# Side-chain substitutions in a minibinder against a DUF218 protein

The target was a DUF218 domain-containing protein, possibly one domain of a longer chain.

Target sequence: MAIGIILGAAVWREGPSPTLRRRTLHAAALYQSGHITSLVLCGGVGQHPPSEAAVMQDILLGAGVPMDAMVLEDHSTTTGENIRFARDLIHETDVAIIEVVIITDWYHAPRAKLIARRAGLHATSSSPSLRGAKFWPQTKSALREIPAYIAYAIRLRT

Starting minibinder, 75 residues: MSIRARILKEFMLYVIKFAISDAQDAINYAKNGGDDDDRGDGNDDYDDDDDDYNYFDYEEDYKLYPALFELLLSL

This is the structural model for those sequences.
Amino acid sequence: MAIGIILGAAVWREGPSPTLRRRTLHAAALYQSGHITSLVLCGGVGQHPPSEAAVMQDILLGAGVPMDAMVLEDHSTTTGENIRFARDLIHETDVAIIEVVIITDWYHAPRAKLIARRAGLHATSSSPSLRGAKFWPQTKSALREIPAYIAYAIRLRT
Amino acid sequence: MSIRARILKEFMLYVIKFAISDAQDAINYAKNGGDDDDRGDGNDDYDDDDDDYNYFDYEEDYKLYPALFELLLSL
């Protein structure tokens, strides 16, 4: 039994960002294949309503994931909060033994797993395919993650 | 400090400066709703929708980068 945690991504004025859509559709595929049995949808309201979690829910419903497989976490505004608030929605007696699958992009997964492990979760990660993704935005994101990961590893931010 | 350590330090300082600049650009793009209309001029590698990483993380990370830069300078 594994719980998927979908990390938040931008909602723009015109709708979900491609990152948000890719992560969410990947989560739907993991649910449909049986790799995960329920989902925590993470992310509050950013520059544009509705919340990231609400947008994910709409996408998942359209992909055939039932409502009772979803839990919305719609108050977080950072990756750290995504993970901590999702952890708090999981029953405390299950946190140490439940496998969670962090659903995020490949370049972000190492930092996300670091944060999750420090929060006491048994976390692996799963990332959407690079199929259709643009090379340069992916490369820039990966480069930004290097100093961000180091900053988290040396605990510049609690 | 060894030559290798100095090279690594200079490389990391450069990557941090890149990260600051790129995060600022991403924050500006997200806040403008992706309304940057000057992309059709012979550069087909970009799609406005692909510059869409979670801008809250960009804002948080943008605050981290100067602190890391100063720490690295102190070494």
């Amino acid at each position: 039994m594994a719980i998927g945690i979908i990390l938040g991504a931008a909602v723009w004025r015109e709708g979900p960002s491609p990152t948000l859509r890719r992560r969410t559709l990947h989560a739907a595929a993991l649910y449909q294949s049986g790799h995960i049995t329920s989902l925590v949808l993470c992310g509050g309201v950013g520059q544009h309503p509705p919340s990231e979690a609400a947008v994910m829910q709409d996408i998942l419903l359209g992909a055939g994931v039932p409502m009772d497989a979803m839990v919305l976490e719609d108050h977080s505004t950072t990756t750290g909060e995504n993970i901590r608030f999702a952890r708090d929605l999981i029953h405390e007696t299950d946190v140490a033994i439940i496998e969670v699958v962090i659903i995020t992009d490949w370049y972000h997964a190492p930092r996300a797993k670091l944060i999750a492990r420090r929060a006491g979760l048994h976390a692996t990660s799963s990332s959407p395919s690079l199929r259709g993704a643009k090379f340069w935005p992916q490369t820039k994101s990966a480069l930004r993650e290097i100093p961000a990961y180091i900053a988290y590893a040396i605990r510049l931010r609690t | 400090m060894s030559i290798r350590a100095r090279i690594l330090k200079e490389f990391m300082l450069y990557v941090i400066k890149f990260a600051i600049s790129d995060a600022q650009d991403a924050i500006n793009y997200a806040k403008n709703g992706g309304d940057d209309d000057d992309r059709g001029d012979g550069n087909d590698d970009y799609d406005d929708d692909d510059d869409d990483y979670n801008y809250f993380d960009y804002e948080e990370d943008y605050k981290l980068y100067p602190a890391l830069f100063e720490l690295l300078l102190s070494l």

The site combined a helical surface, including target Lys140, Arg144, Pro147 and Tyr152, with loops bearing Ala10, Trp12 and Thr77. The binder met it with two helices and the acidic loop between them.

Every structure and every effect on binding was computed by prediction, not measured. Each round modified the best design so far, called the parent sequence.

## Round 1: Tyr53 to Ser, Tyr55 to Asn

These substitutions were predicted to be strongly destabilizing for binding. In the parent sequence, loop residue Tyr53 had grazed target Arg144, while Tyr55, in the second helix, rested against target Ala10. The variant could not be placed reliably, perhaps because small polar groups could not replace the rings' broad surfaces.

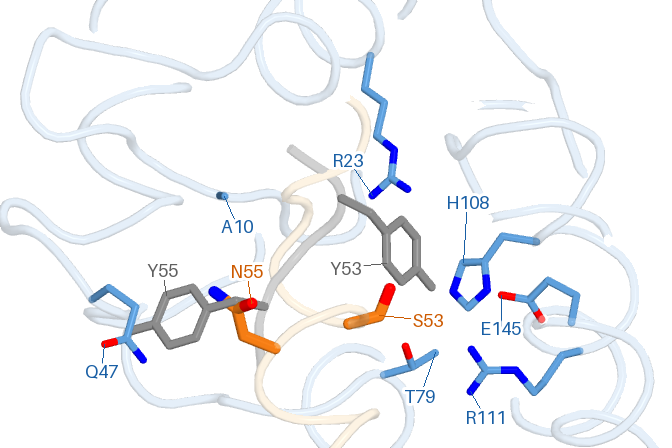
Tyr53 to Ser and Tyr55 to Asn near target Ala10 and His108, with old side chains gray, new ones orange and target residues blue. In every panel, a dashed line is a polar contact in that particular model; only those that persist from model to model count as bonds in the text.

## Round 2: Asp57 to Asn, Glu60 to Lys, Asp61 to Asn

The predicted binding outlook was sharply negative. Along the second helix, Asp57 had hydrogen-bonded to target Thr79, while Glu60 and Asp61 formed salt bridges with target Arg157 and Arg111, respectively. No dependable arrangement emerged, plausibly because this face had lost its charge complementarity.

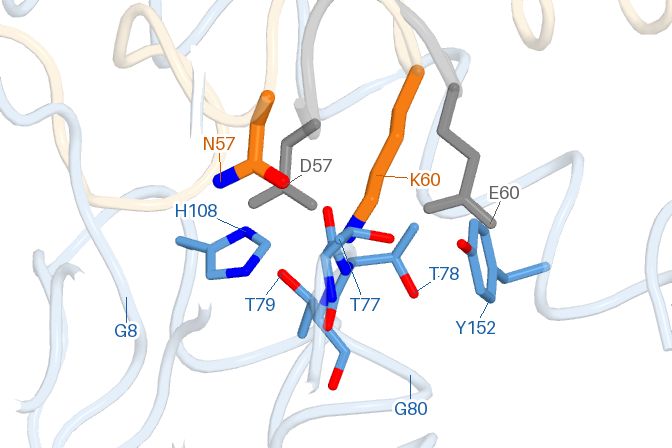
Asp57 to Asn and Glu60 to Lys near target Thr79 and Tyr152, overlaid on the parent's pose.

## Round 3: Phe18 to Trp, Ala30 to Ile, Glu60 to Ala

The result was a loss in predicted binding relative to the parent sequence. In the first helix, Trp18 retained phenylalanine's packing against target Lys140 and Leu143 and added Arg144, while Ile30 only brushed target Gln47. Ala60 gave up the salt bridge and a hydrogen bond to target Tyr152, possibly outweighing the added packing, and the binder shifted.

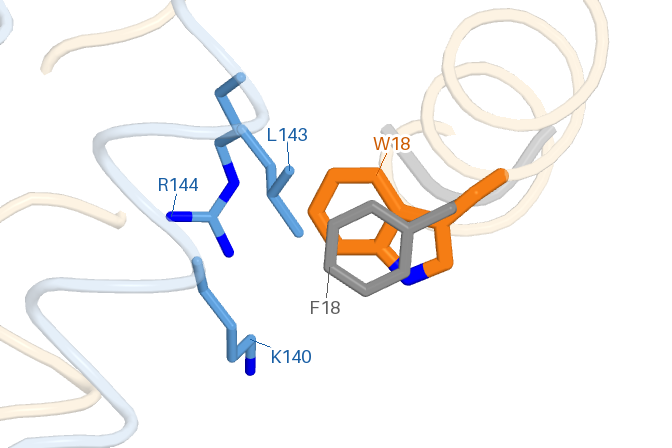
Phe18 to Trp beside target Lys140, Leu143 and Arg144.

## Round 4: Asp22 to Glu, Leu68 to Gly

This pair made predicted binding much weaker. Asp22, in the first helix, had paired with target Lys140 and Arg144; Leu68, in the second, had lain against target Pro147, Ile150 and Leu156. The variant's position was uncertain. Glutamate preserves charge but reaches farther, and glycine removes a hydrophobic side chain and favors helices poorly, so either could have contributed.

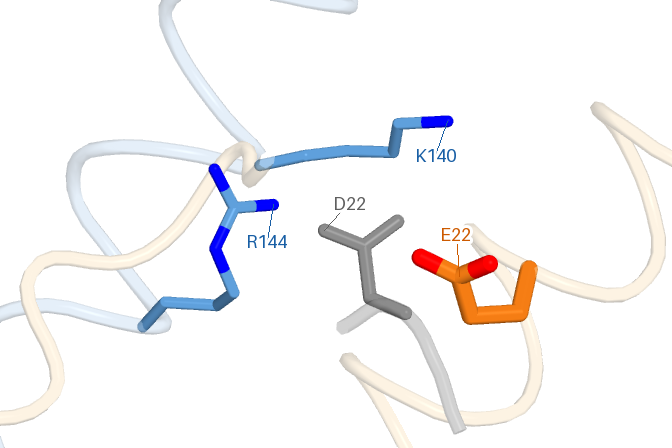
Asp22 to Glu near target Lys140 and Arg144, overlaid on the parent's pose.

## Round 5: Tyr55 to His, Asp57 to Gln, Glu60 to Tyr

The model judged this combination strongly destabilizing for binding. The binder moved, and His55 left target Ala10. Gln57 touched target Thr78 without bonding to Thr79, while Tyr60 met target Arg157 without a charge to pair with it. These lost polar contacts may explain the decline.

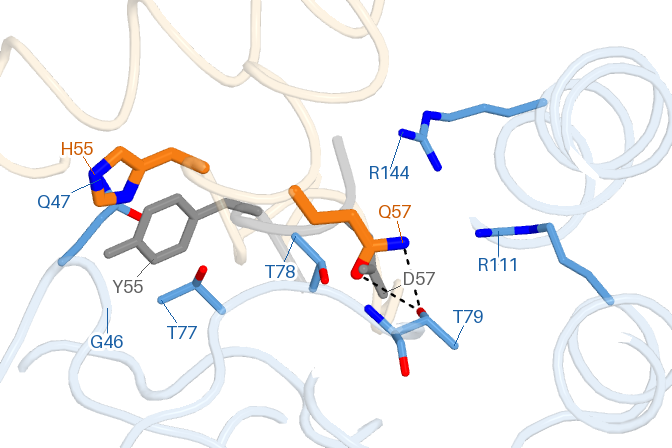
Tyr55 to His and Asp57 to Gln near target Gln47, Thr78 and Thr79.

## Round 6: Tyr29 to Phe, Glu60 to His, Leu64 to Trp

The computed outlook for binding was very unfavorable. Position 29 made no lasting contact with either ring. His60 kept contact with target Thr78 but lost glutamate's polar bonds. Trp64 abandoned target Ala151 and Tyr152 and lay against Leu156 and Arg157 in a shifted complex, suggesting that it was too bulky for leucine's place.

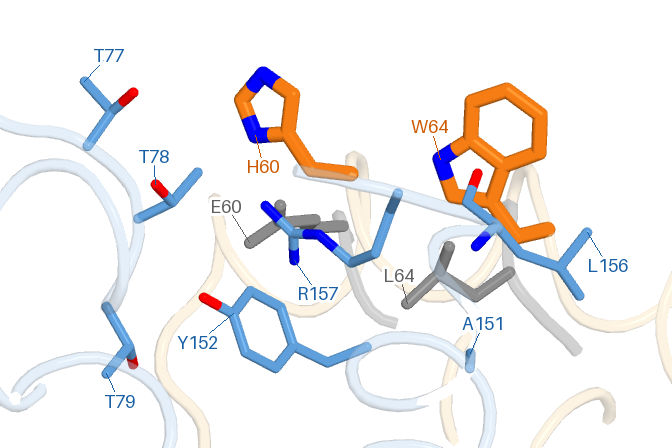
Leu64 to Trp and Glu60 to His near target Thr78, Ala151, Tyr152 and Arg157.

## Round 7: Asp52 to Thr, Glu60 to Tyr, Leu68 to Lys

Predicted binding fell far below that of the parent sequence, with no convincing placement. Loop residue Asp52 had hydrogen-bonded to target Thr19. Besides altering that partner, the variant removed Glu60's charge and put a charged lysine where Leu68 had met hydrophobic surface, a likely mismatch.

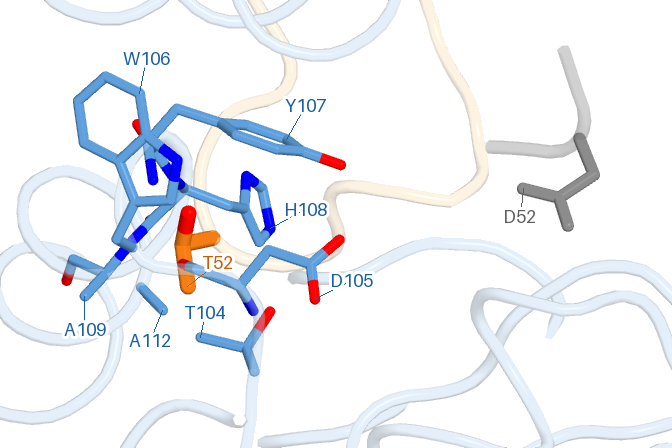
Asp52 to Thr near target Asp105, Tyr107 and His108, overlaid on the parent's pose.

## Round 8: Asp51 to Tyr, Asp52 to Asn, Asp57 to Gln

These substitutions made predicted binding much stronger, and the variant became the parent sequence. Position 51 remained peripheral. Asn52 traded its hydrogen bond to target Thr19 for one to Arg144 and packed against both Thr19 and Tyr107. Gln57 kept the bonds to target Thr79 and also touched Thr78, while binder Asn54 gained a bond to target Glu52.

Neutral amides may have suited this surface by offering hydrogen bonds with less crowding of negative charge. No substitution was isolated, however, and Gln57 had also appeared in the unfavorable round 5.

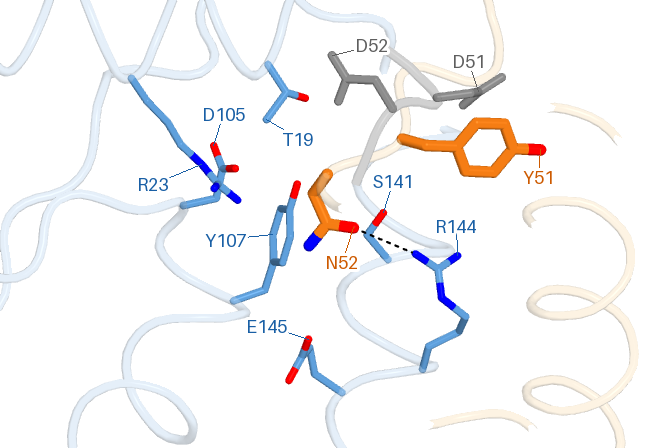
Asp51 to Tyr and Asp52 to Asn near target Thr19, Tyr107 and Arg144, with the old binder overlaid on the new pose.

## Round 9: Asp50 to Arg, Lys63 to Ile, Leu64 to Met

This set was predicted to destabilize binding severely. In the new parent sequence, loop residue Asp50 had bonded to target Thr19 and paired with target Arg22. Arg50 lost both interactions, as might follow from charge reversal. Ile63 gave up only a glancing contact, while Met64 moved from target Ala151 and Tyr152 to Leu156.

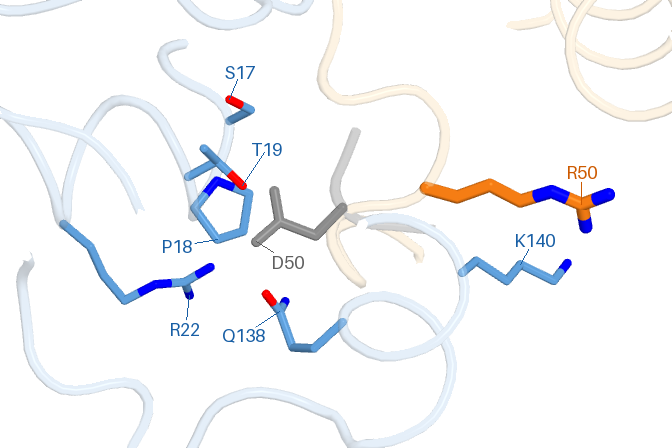
Asp50 to Arg near target Pro18, Thr19 and Arg22.

## Round 10: Asp22 to Trp, Lys31 to Glu, Gly33 to Gln

The predicted binding outlook was decidedly poor, and the model found no settled arrangement. Lys31 had only skimmed target Gln47, and Gly33's backbone had bonded to target His48. Tryptophan could not reproduce Asp22's salt bridges to target Lys140 and Arg144, a plausible cause.

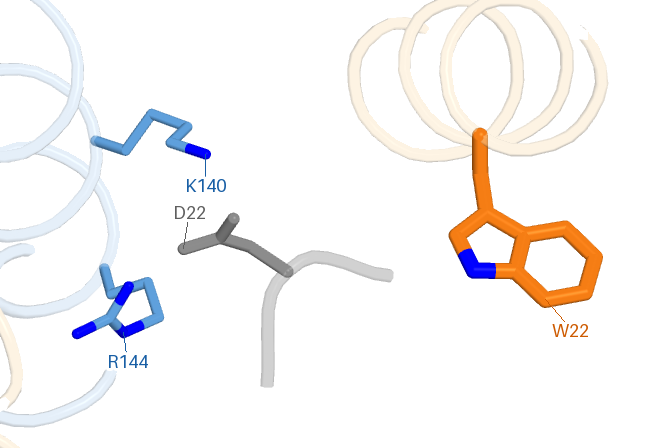
Asp22 to Trp near target Lys140 and Arg144, overlaid on the parent's pose.

## Round 11: Asp49 to Glu, Asn54 to Pro, Tyr58 to Asp

The outcome was a large predicted loss against the parent sequence. Glu49 lost aspartate's salt bridge to target Lys140. Pro54 left target Glu52 and Thr77 for the region around Tyr107 and Pro137. Asp58 exchanged tyrosine's contacts with target Arg144 for Thr79 and Arg111. The binder had shifted, and its new contacts apparently did not compensate.

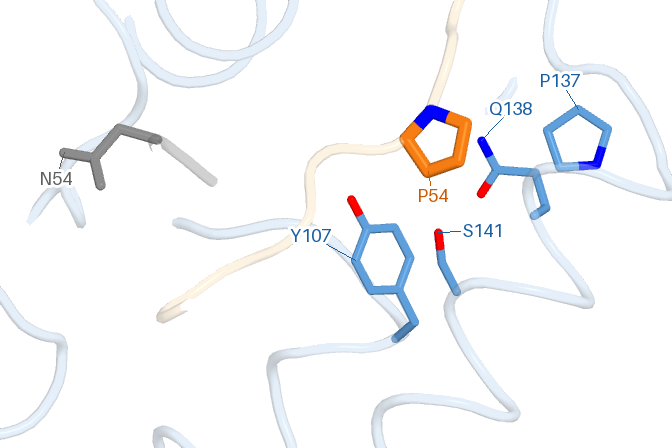
Asn54 to Pro near target Tyr107, Pro137, Gln138 and Ser141, with the old binder overlaid on the new pose.

## Round 12: Asp48 to Asn, Gln57 to Arg, Leu68 to Glu

These changes made modelled binding far weaker. Position 48 stayed marginal as the binder moved. Arg57 left target Thr79 to pair with target Glu52, and Glu68 paired with target Arg157 but lost Pro147 and Ile150. New salt bridges seemed a poor exchange for the original hydrogen bonds and hydrophobic packing.

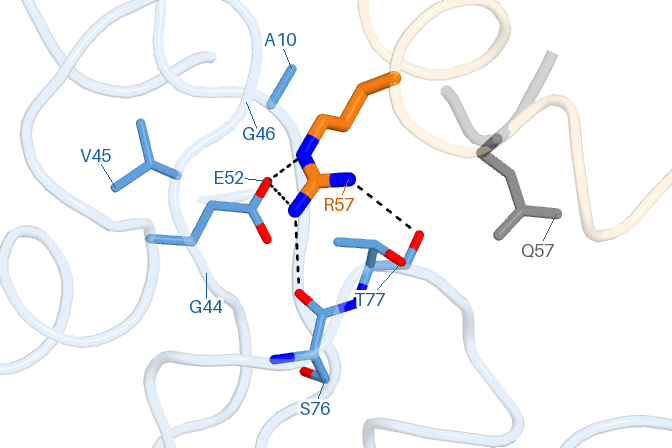
Gln57 to Arg near target Ala10, Glu52 and Thr77, with the old binder overlaid on the new pose.

## Round 13: Gly33 to Glu, Leu64 to Ile

The pair was predicted to be destabilizing for binding. Glu33 gained a salt bridge to target Arg13 but lost the backbone bond to His48. Ile64, like tryptophan and methionine before it, left target Ala151 and Tyr152, and the binder shifted. Leucine's shape therefore seemed to matter beyond its hydrophobicity.

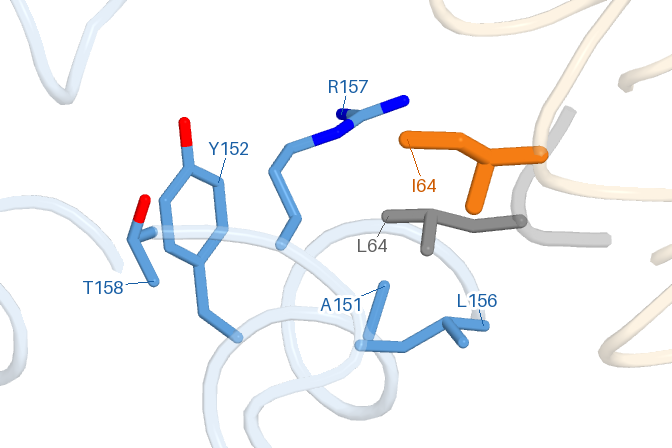
Leu64 to Ile near target Ala151, Tyr152, Leu156 and Arg157.

## Round 14: Ala30 to His, Asp48 to Pro

The computed binding outlook was negative. His30 reached target Trp12 and Gln47, where alanine had scarcely made contact, and Pro48 remained peripheral. Binder Asp22 lost its salt bridge to target Lys140, but contacts were gained elsewhere, so the cause was unclear.

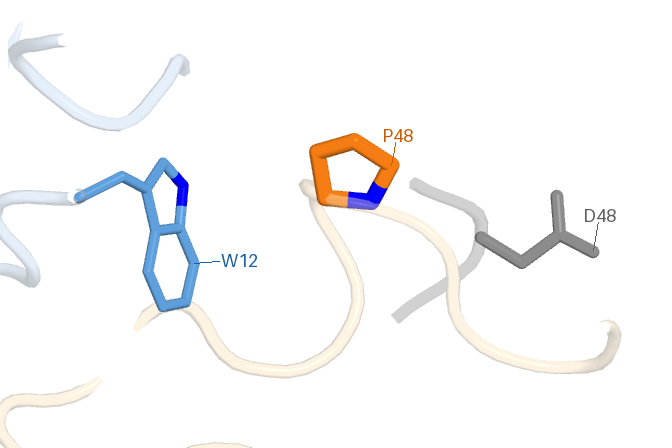
Asp48 to Pro near target Trp12, with the old binder overlaid on the new pose.

## Round 15: Lys31 to Ala, Glu60 to Arg, Tyr65 to Arg

Predicted binding suffered a heavy loss relative to the parent sequence, and the variant lacked a reliable placement. Lys31 had contributed little contact, but Glu60 had bonded to target Tyr152. Tyr65, in the second helix, had covered target Pro147 and Ala148 and bonded to Arg144's backbone. The arginines probably suited this already basic region poorly.

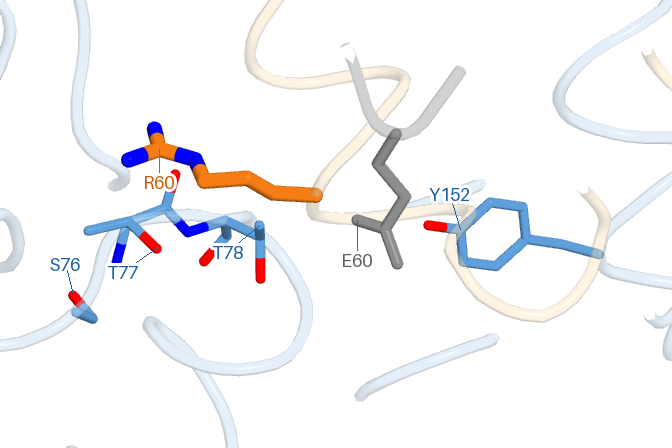
Glu60 to Arg near target Thr78 and Tyr152, overlaid on the parent's pose.

## Round 16: Ala30 to His, Asn54 to Pro

Together these made predicted binding stronger, and both were kept. His30 and neighboring Tyr29 packed against target Trp12. Pro54 surrendered asparagine's hydrogen bonds but nestled against target Gly8, Ala9 and Glu52. Binder Asn52 gained a backbone bond to target Ala10, perhaps helped by a stiffer loop. Each substitution had appeared in an unfavorable variant, so the benefit seemed to depend on context.

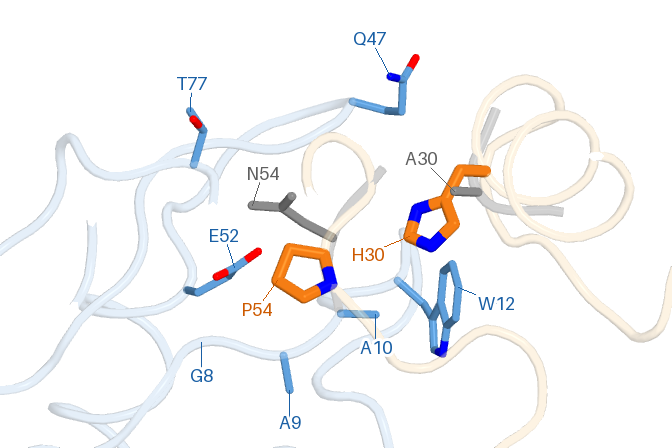
Ala30 to His and Asn54 to Pro near target Gly8, Ala9, Trp12 and Glu52.

## The resulting design

The best design came from round 16 and carried His30, Tyr51, Asn52, Pro54 and Gln57. Its interface was modelled confidently, and its predicted binding far exceeded that of the starting design.

Final sequence: MSIRARILKEFMLYVIKFAISDAQDAINYHKNGGDDDDRGDGNDDYDDDDYNYPYFQYEEDYKLYPALFELLLSL

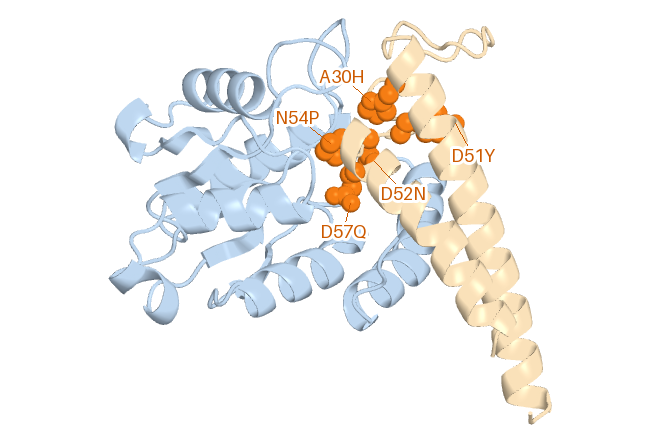
The final complex, with the target pale blue, the binder pale orange and substituted side chains as orange spheres.

## What the target favored

Because substitutions came in groups, preferences at single positions remained inferences. The predictions favored hydrophobic coverage of the target surface from Leu143 to Leu156, supplied by binder Met12, Val15, Phe18, Leu64, Tyr65 and Leu68. They also favored acids at binder positions 22, facing target Lys140 and Arg144; 60, bonding to Tyr152; and 61, facing Arg111.

Elsewhere, the preferred combination placed neutral amides at binder positions 52 and 57, bonding to target Thr19 and Thr79, respectively. It set Pro54 against target Gly8 and Ala9, and rings at 29 and 30 against target Trp12.

The predictions argued against replacing binder Asp22 or Glu60, introducing positive charge at 50, 57 or 65, removing the tyrosines at 53, 55 and 58, reshaping Leu64, or exchanging Leu68 for glycine or a charged residue.